# A nanobody against a bacterial tautomerase

This site on a bacterial tautomerase poses a mixed chemical problem. Its helices and loops place hydrophobic side chains next to carboxylates and exposed backbone, so a binder must cover greasy surface without leaving polar groups unpartnered.

Target sequence: MPITVTAPAGVLTHDGERAVIPRLTHAVLDISGGIGNDFFTSLIGGVLNILPPTTIYGGGVNRPIVIVELKLPNIGLPSVENRRAFIDAATRIVAESTRPDHDPKNIWVNVINAPDGGWGIAGQAYTGDELIHSIAGQAKANSVIDSPS

Starting nanobody: QVQLVESGGGLVQAGGSLRLSCAASGRTGIILAMGWFRQAQGKEREFVATIVWRSGSTYYTNSVKGRFTISRDDATNTVYLQMNSLKPEDTAIYYCAALLLQRNEYGGYSPFSMYWGQGTQVTVSS

Folding the sequences together gives this model.
Amino acid sequence: MPITVTAPAGVLTHDGERAVIPRLTHAVLDISGGIGNDFFTSLIGGVLNILPPTTIYGGGVNRPIVIVELKLPNIGLPSVENRRAFIDAATRIVAESTRPDHDPKNIWVNVINAPDGGWGIAGQAYTGDELIHSIAGQAKANSVIDSPS
Amino acid sequence: QVQLVESGGGLVQAGGSLRLSCAASGRTGIILAMGWFRQAQGKEREFVATIVWRSGSTYYTNSVKGRFTISRDDATNTVYLQMNSLKPEDTAIYYCAALLLQRNEYGGYSPFSMYWGQGTQVTVSS
């Protein structure tokens, strides 16, 4: 599940550049109920793209936009409420990772669900059913399992 | 507050059959999948079969394909395992498992909440 952050050079602080992907990863885990699940954590990839400021555009005009994309299989963040929670958290995380004068209108967040057969790992395309089976069939008795009262 | 209750275990001679059942009760949320795992004495718990709840798609470990059939009753939140042509190697404690989609504090759902039953013994004698 790749998280990509694309930002113009100079917009994220030095600390922000180091922290933004780990913080976004934590937000996905928190909102999906995956905190403490090592298997689920291992499925979350992250890429930070720092680009020349002259190469980023909004409305056809050179503008300092920070773009977050989260790509998931169609079973990830399955409700509007999950997606709203991630968009809210991601916007806050980016704002805290930028210089203070960064315009919040220039923080864009997209959640993109792959359809059935649109999720490829090692040359195999997965449906949502196949991923549900994989998760259920490989679950371990770690911090996630047990029947809470 | 989710409980999974297995039944149907027992002692059977090789070549015989058993049918396990497991009912999910309490605050189940949305069932994504239910399935069966087994643990033989001195071994790790291993996957046997799953059924994806909405679609009815079934998945089996290789050693049980063609002999075991997983099925569900949606109305009673119950999963079944029909075990035919049983072998001594099938001797284990069989655990019911459920992957549930639970409401979370964000007004949405938390996938990947896995619950387990207490287990039922299956013993296959030569």

Nothing here is measured: the structures are predictions, and every outcome is inferred from them. Numbering runs sequentially along each chain, without an antibody scheme. Each step edits the template, meaning the best design so far.

## CDR3 and its surroundings

L99I, in CDR3, ranks lower than the starting design. Leu99 rests against the target's helical Ile135 and Ala136, whereas the isoleucine variant cannot be placed reliably. Hydrophobicity hardly changes, so branching nearer the backbone may be the trouble.

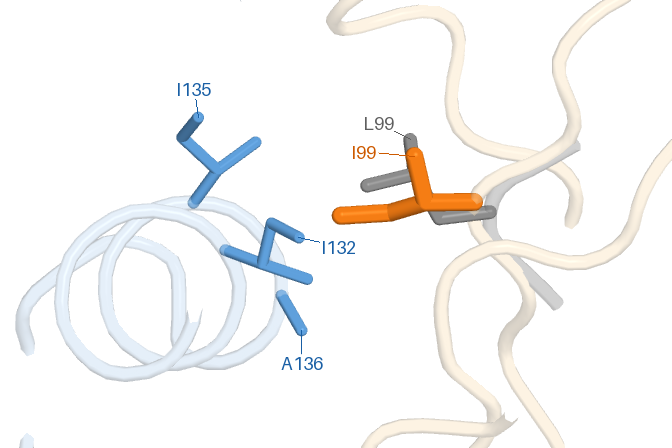
L99I beside target Ile132, Ile135 and Ala136, with the old side chain gray, the new one orange and target residues blue. Only one of the repeated predictions is pictured each time, with dashes for its possible hydrogen bonds; only those that persist from model to model count as bonds in the text.

With N104D, also in CDR3, predicted affinity is lower. Asn104 hydrogen-bonds to the backbone of target Ile31, and Asp104 yields no dependable pose. An amide can donate a hydrogen bond where a carboxylate cannot, which may account for the loss.

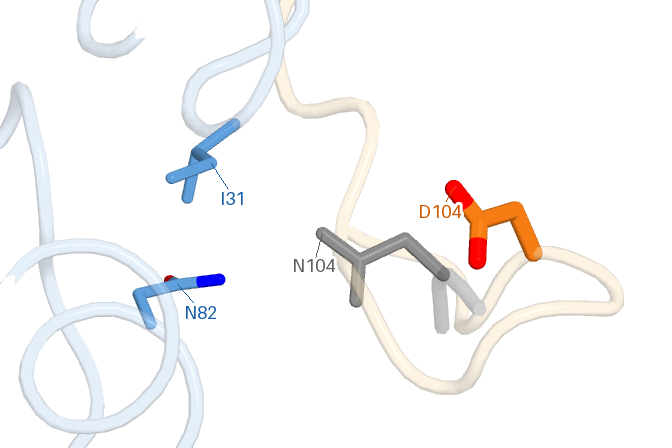
N104D near target Ile31 and Asn82.

S113N scores above the starting design and becomes the template. Neither residue at this CDR3 position keeps a steady hold on the target. Elsewhere, the binder's Thr50, Ser57 and Phe112 gain packing against target His133, Asp129 and Ser32 respectively, while its Trp116 leaves target Ile145. The benefit looks indirect, perhaps arising from loop conformation.

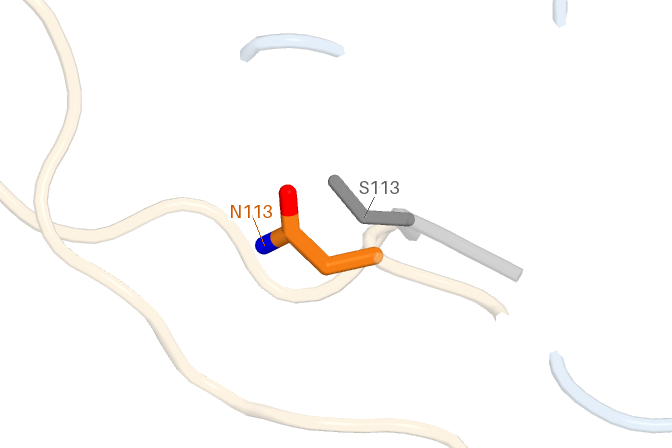
S113N, with no target residue close enough to draw.

## CDR2 at target His133

T50Q ranks far lower than the template. Like Thr50, the glutamine lies against target His133 and hydrogen-bonds to it, but the binder's Ser57 and Tyr59 lose their packing with target Asp129 and Glu130. The longer side chain may keep its own contact while pushing its neighbors off the helix.

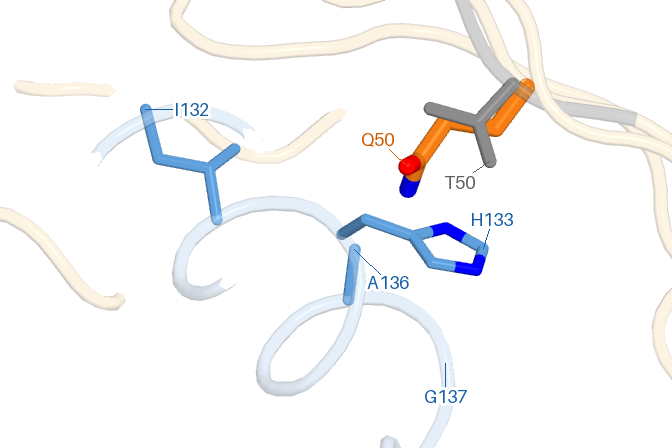
T50Q with target Ile132, His133, Ala136 and Gly137.

## CDR3 at target Ser79 and Asn82

Y109T is inferior by the score. Tyr109 leans on target Ser79 and bonds through its own backbone to target Asn82. Threonine still hydrogen-bonds to Asn82 but gives up Ser79, and the binder's Thr50 and Phe112 also lose some packing. It is probably too short to replace the ring.

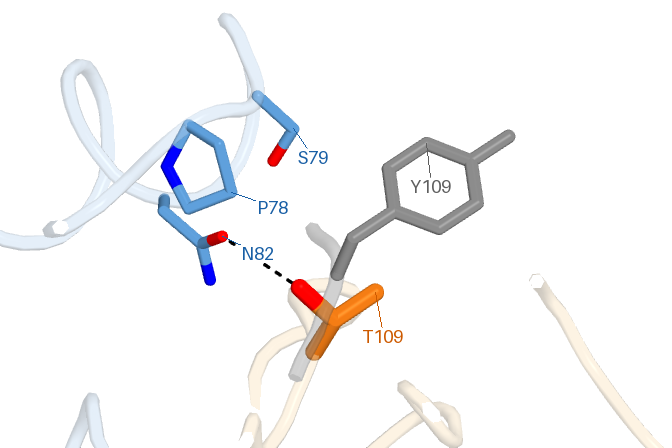
Y109T beside target Pro78, Ser79 and Asn82.

Y109R also scores below the template. Arginine only grazes target Ile31 and Asn82, keeping neither of tyrosine's interactions. Binder Trp116 gains target Ala139, but losses elsewhere include the bond from binder Ser110 to the backbone of target Ser32. Length apparently does not substitute for a flat ring.

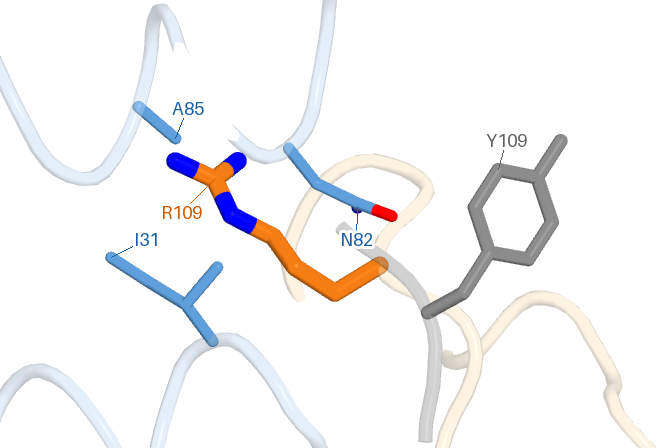
Y109R near target Ile31, Asn82 and Ala85, with the old binder laid onto the new pose.

## CDR2 at target Asp129

S55V makes the design much less likely to bind, by the model. The Ser55 hydroxyl hydrogen-bonds to target Asp129, and with valine no trustworthy pose emerges. Methyl groups beside that carboxylate would plausibly displace water while offering it no partner.

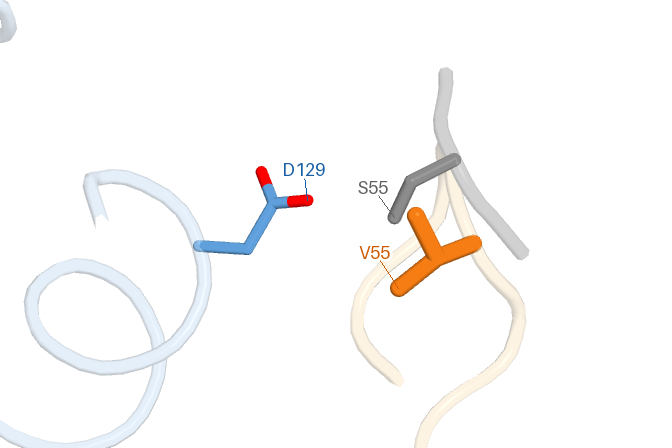
S55V next to target Asp129.

## CDR3 between target Ser32 and Asn82

N104D+F112L scores far below the template. Before these edits, Asn104 bonds to the backbone of target Ile31, and Phe112 nestles among target Ser32, Gly33, Gly34, Asn37, Phe40 and Ile135. Afterwards the binder has no reliable placement. N104D was already unfavorable on the earlier template, but this step alone cannot apportion the loss.

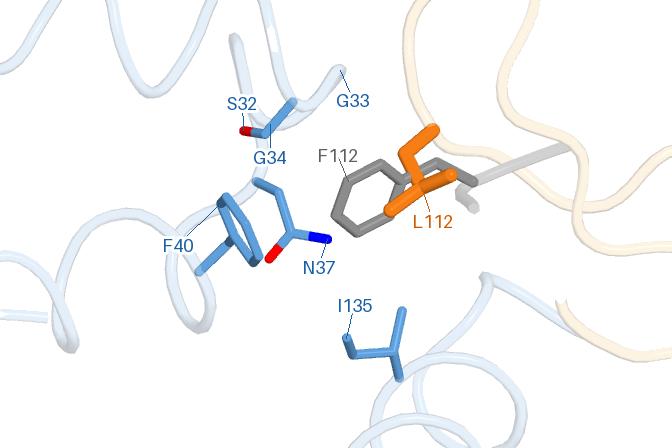
The F112L edit of the pair, amid target Ser32, Gly33, Gly34, Asn37, Phe40 and Ile135.

Y109D lowers predicted affinity. Asp109 makes backbone hydrogen bonds with target Ser79 and Asn82, but the ring's packing is gone. Binder Pro111 gains contact with target Ser32, while binder Phe112 loses target Asn37. Threonine, arginine and aspartate all fall short here, suggesting that tyrosine's surface against Ser79 is what matters.

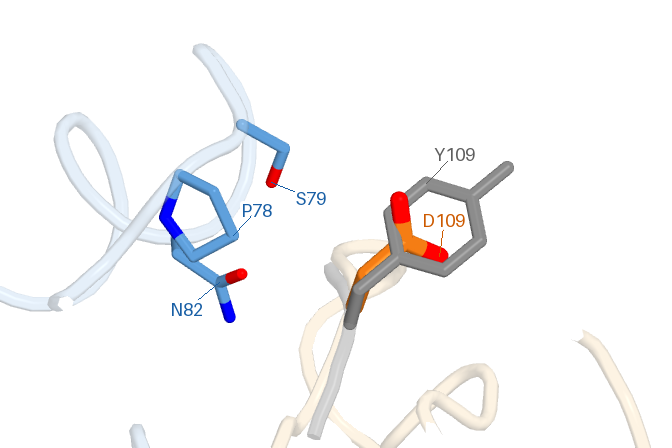
Y109D with target Pro78, Ser79 and Asn82.

F112L on its own ranks far lower. Leucine retains the hydrophobic partners, target Phe40 and Ile135, but no longer reaches Ser32, Gly33, Gly34 or Asn37. Glycines leave their backbone accessible, and a broad aromatic ring probably covers it better than a branched chain. This edit could by itself explain much of the earlier pair's loss.

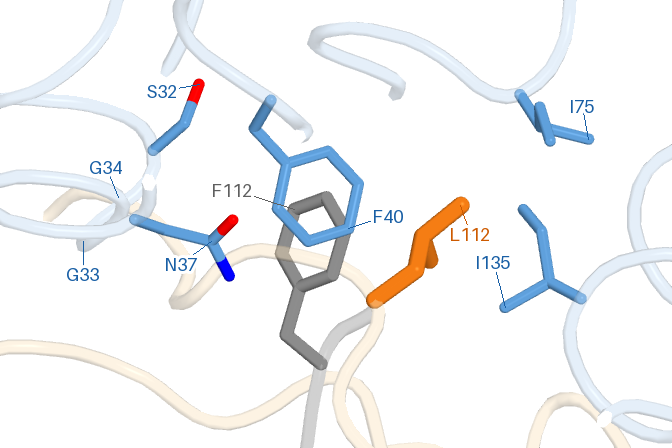
F112L among target Ser32, Gly33, Gly34, Asn37, Phe40, Ile75 and Ile135.

P111I is superior by the score and joins S113N in the template. Pro111 only brushes target Ser32, Ile75 and Ile135. Ile111 forms a backbone-to-backbone hydrogen bond with Ser32 and settles against target Pro78, while framework Trp116 picks up target Ala139. Replacing proline frees a backbone NH and adds hydrophobic reach, and either may contribute.

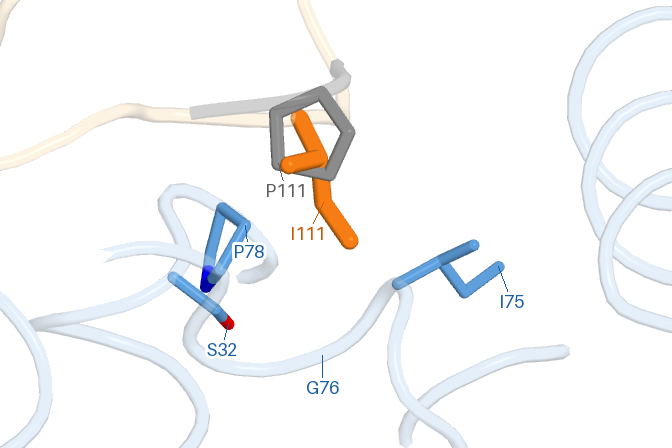
P111I beside target Ser32, Ile75, Gly76 and Pro78.

After Y106E, predicted affinity is far lower. Tyr106 hydrogen-bonds to target Asp30 and lies across Asp30, Ile31 and Ala85. Glutamate gives up these contacts and brings a negative charge close to Asp30, so repulsion likely compounds the lost packing.

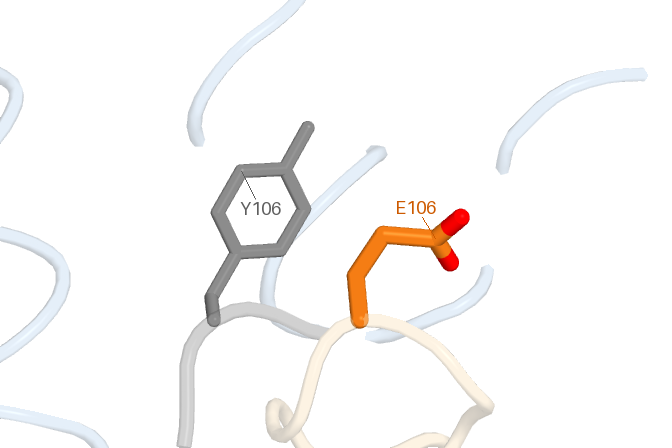
Y106E, with the old binder laid onto the new pose and no target residue near enough to draw.

## CDR2 along the Asp129 helix of the target

S57H scores about level with the template, which keeps its serine. Ser57 both touches and hydrogen-bonds to target Asp129, and histidine preserves the bond. The position seems to accept a larger polar partner without profiting from it.

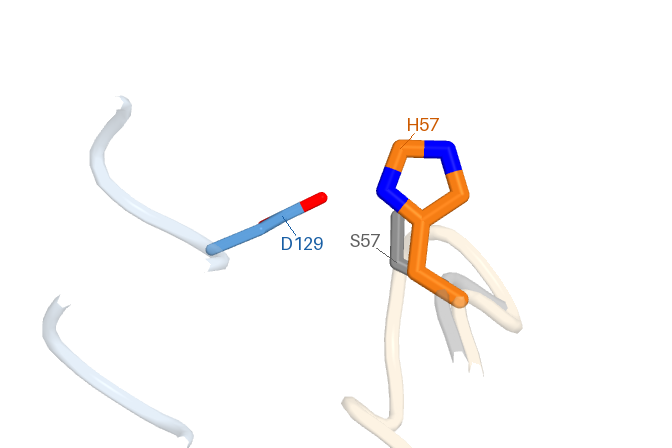
S57H next to target Asp129.

By the model, T50R is far less likely to bind. Arginine keeps threonine's interactions with target His133, adds a bond to its backbone and reaches Ala136. However, the pose shifts. Although binder Arg54 gains a salt bridge to target Asp129, framework Phe37 leaves target Gly137 and Ala139, and binder Tyr59 leaves target Glu130. As with glutamine, a long side chain here appears to unseat the surrounding interface.

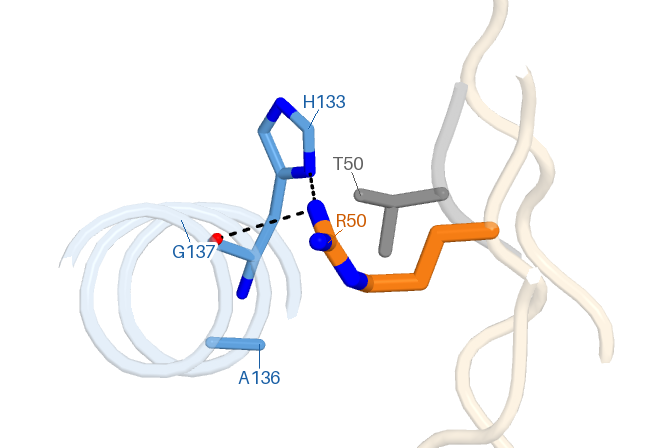
T50R with target His133, Ala136 and Gly137.

## CDR3 at target Gly33 and Pro78

L101A+S110N ranks higher, and both edits enter the template. Leu101 only skims target Pro78, and Ala101 has no lasting contact. Ser110 bonds to the backbone of target Ser32, whereas Asn110 bonds to that of Gly33 and fits against both residues. That closer fit is an attractive explanation, but neither edit is tested alone.

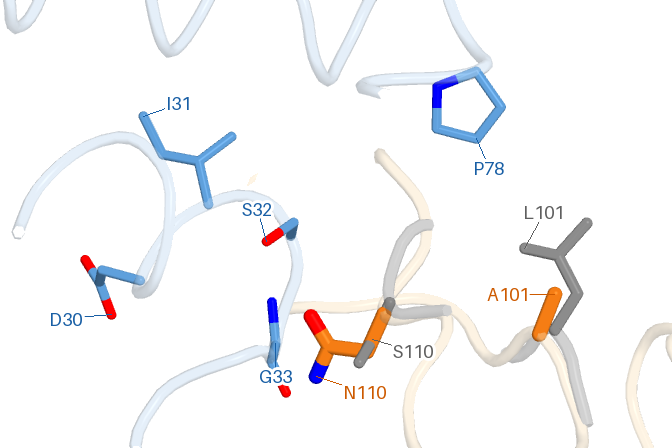
L101A+S110N with target Asp30, Ile31, Ser32, Gly33 and Pro78.

N110S+I111P is far inferior by the score. Ser110 scarcely meets target Ser32 and Gly33, while Pro111 touches Ser32 but lacks isoleucine's backbone bond and its contact with Pro78. The binder's Tyr109 and Phe112 also lose target Ser79 and Gly34, respectively. Ala101 remains, so it cannot sustain the gains alone, and positions 110 and 111 may together brace the loop.

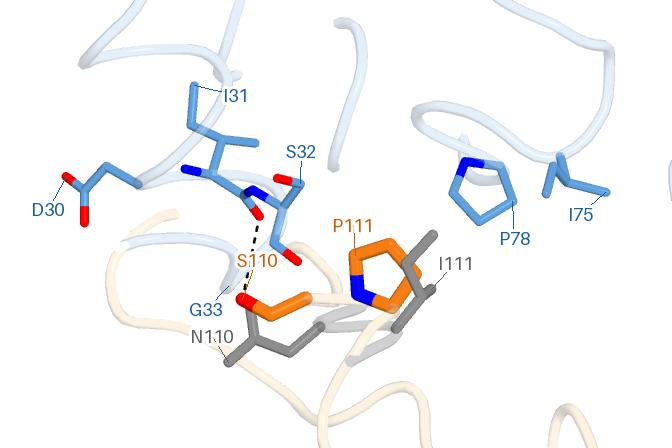
N110S+I111P near target Asp30, Ile31, Ser32, Gly33, Ile75 and Pro78.

## The whole interface

The best design carries L101A+S110N+P111I+S113N, all in CDR3. It ranks far higher than the start, and its interface is predicted with confidence.

Final sequence: QVQLVESGGGLVQAGGSLRLSCAASGRTGIILAMGWFRQAQGKEREFVATIVWRSGSTYYTNSVKGRFTISRDDATNTVYLQMNSLKPEDTAIYYCAALLAQRNEYGGYNIFNMYWGQGTQVTVSS

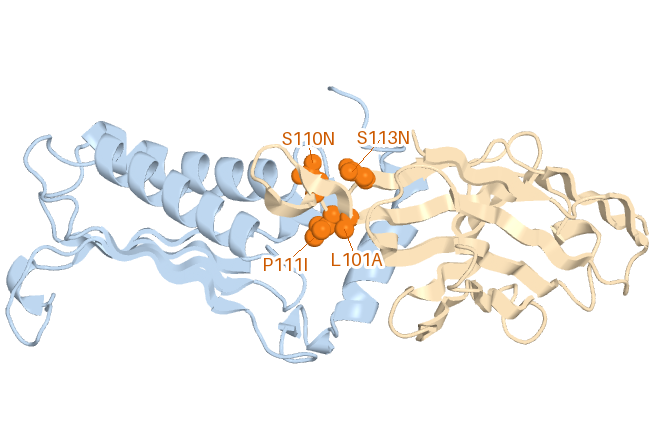
The final complex, with the target pale blue, the binder pale orange and side chains that differ from the start as orange spheres.

Along the target helix bearing Asp129 and His133, the predictions favor compact hydroxyl side chains at binder positions 50 and 55, a hydrogen-bonding serine or histidine at 57, and leucine at 99. Framework Phe37, Phe47 and Trp116 also meet this helix, though they are untested.

Elsewhere in CDR3, they favor aromatic rings at 106, 109 and 112, with Asn104, Asn110 and the backbone of Ile111 bonding to the target backbone from Ile31 to Gly33. Asn113 seems to help indirectly, and Asn110 is supported only in company with Ala101. The predictions disfavor long side chains at 50, valine at 55, isoleucine at 99, proline at 111, acids at 104, 106 or 109, and every replacement tried for those rings.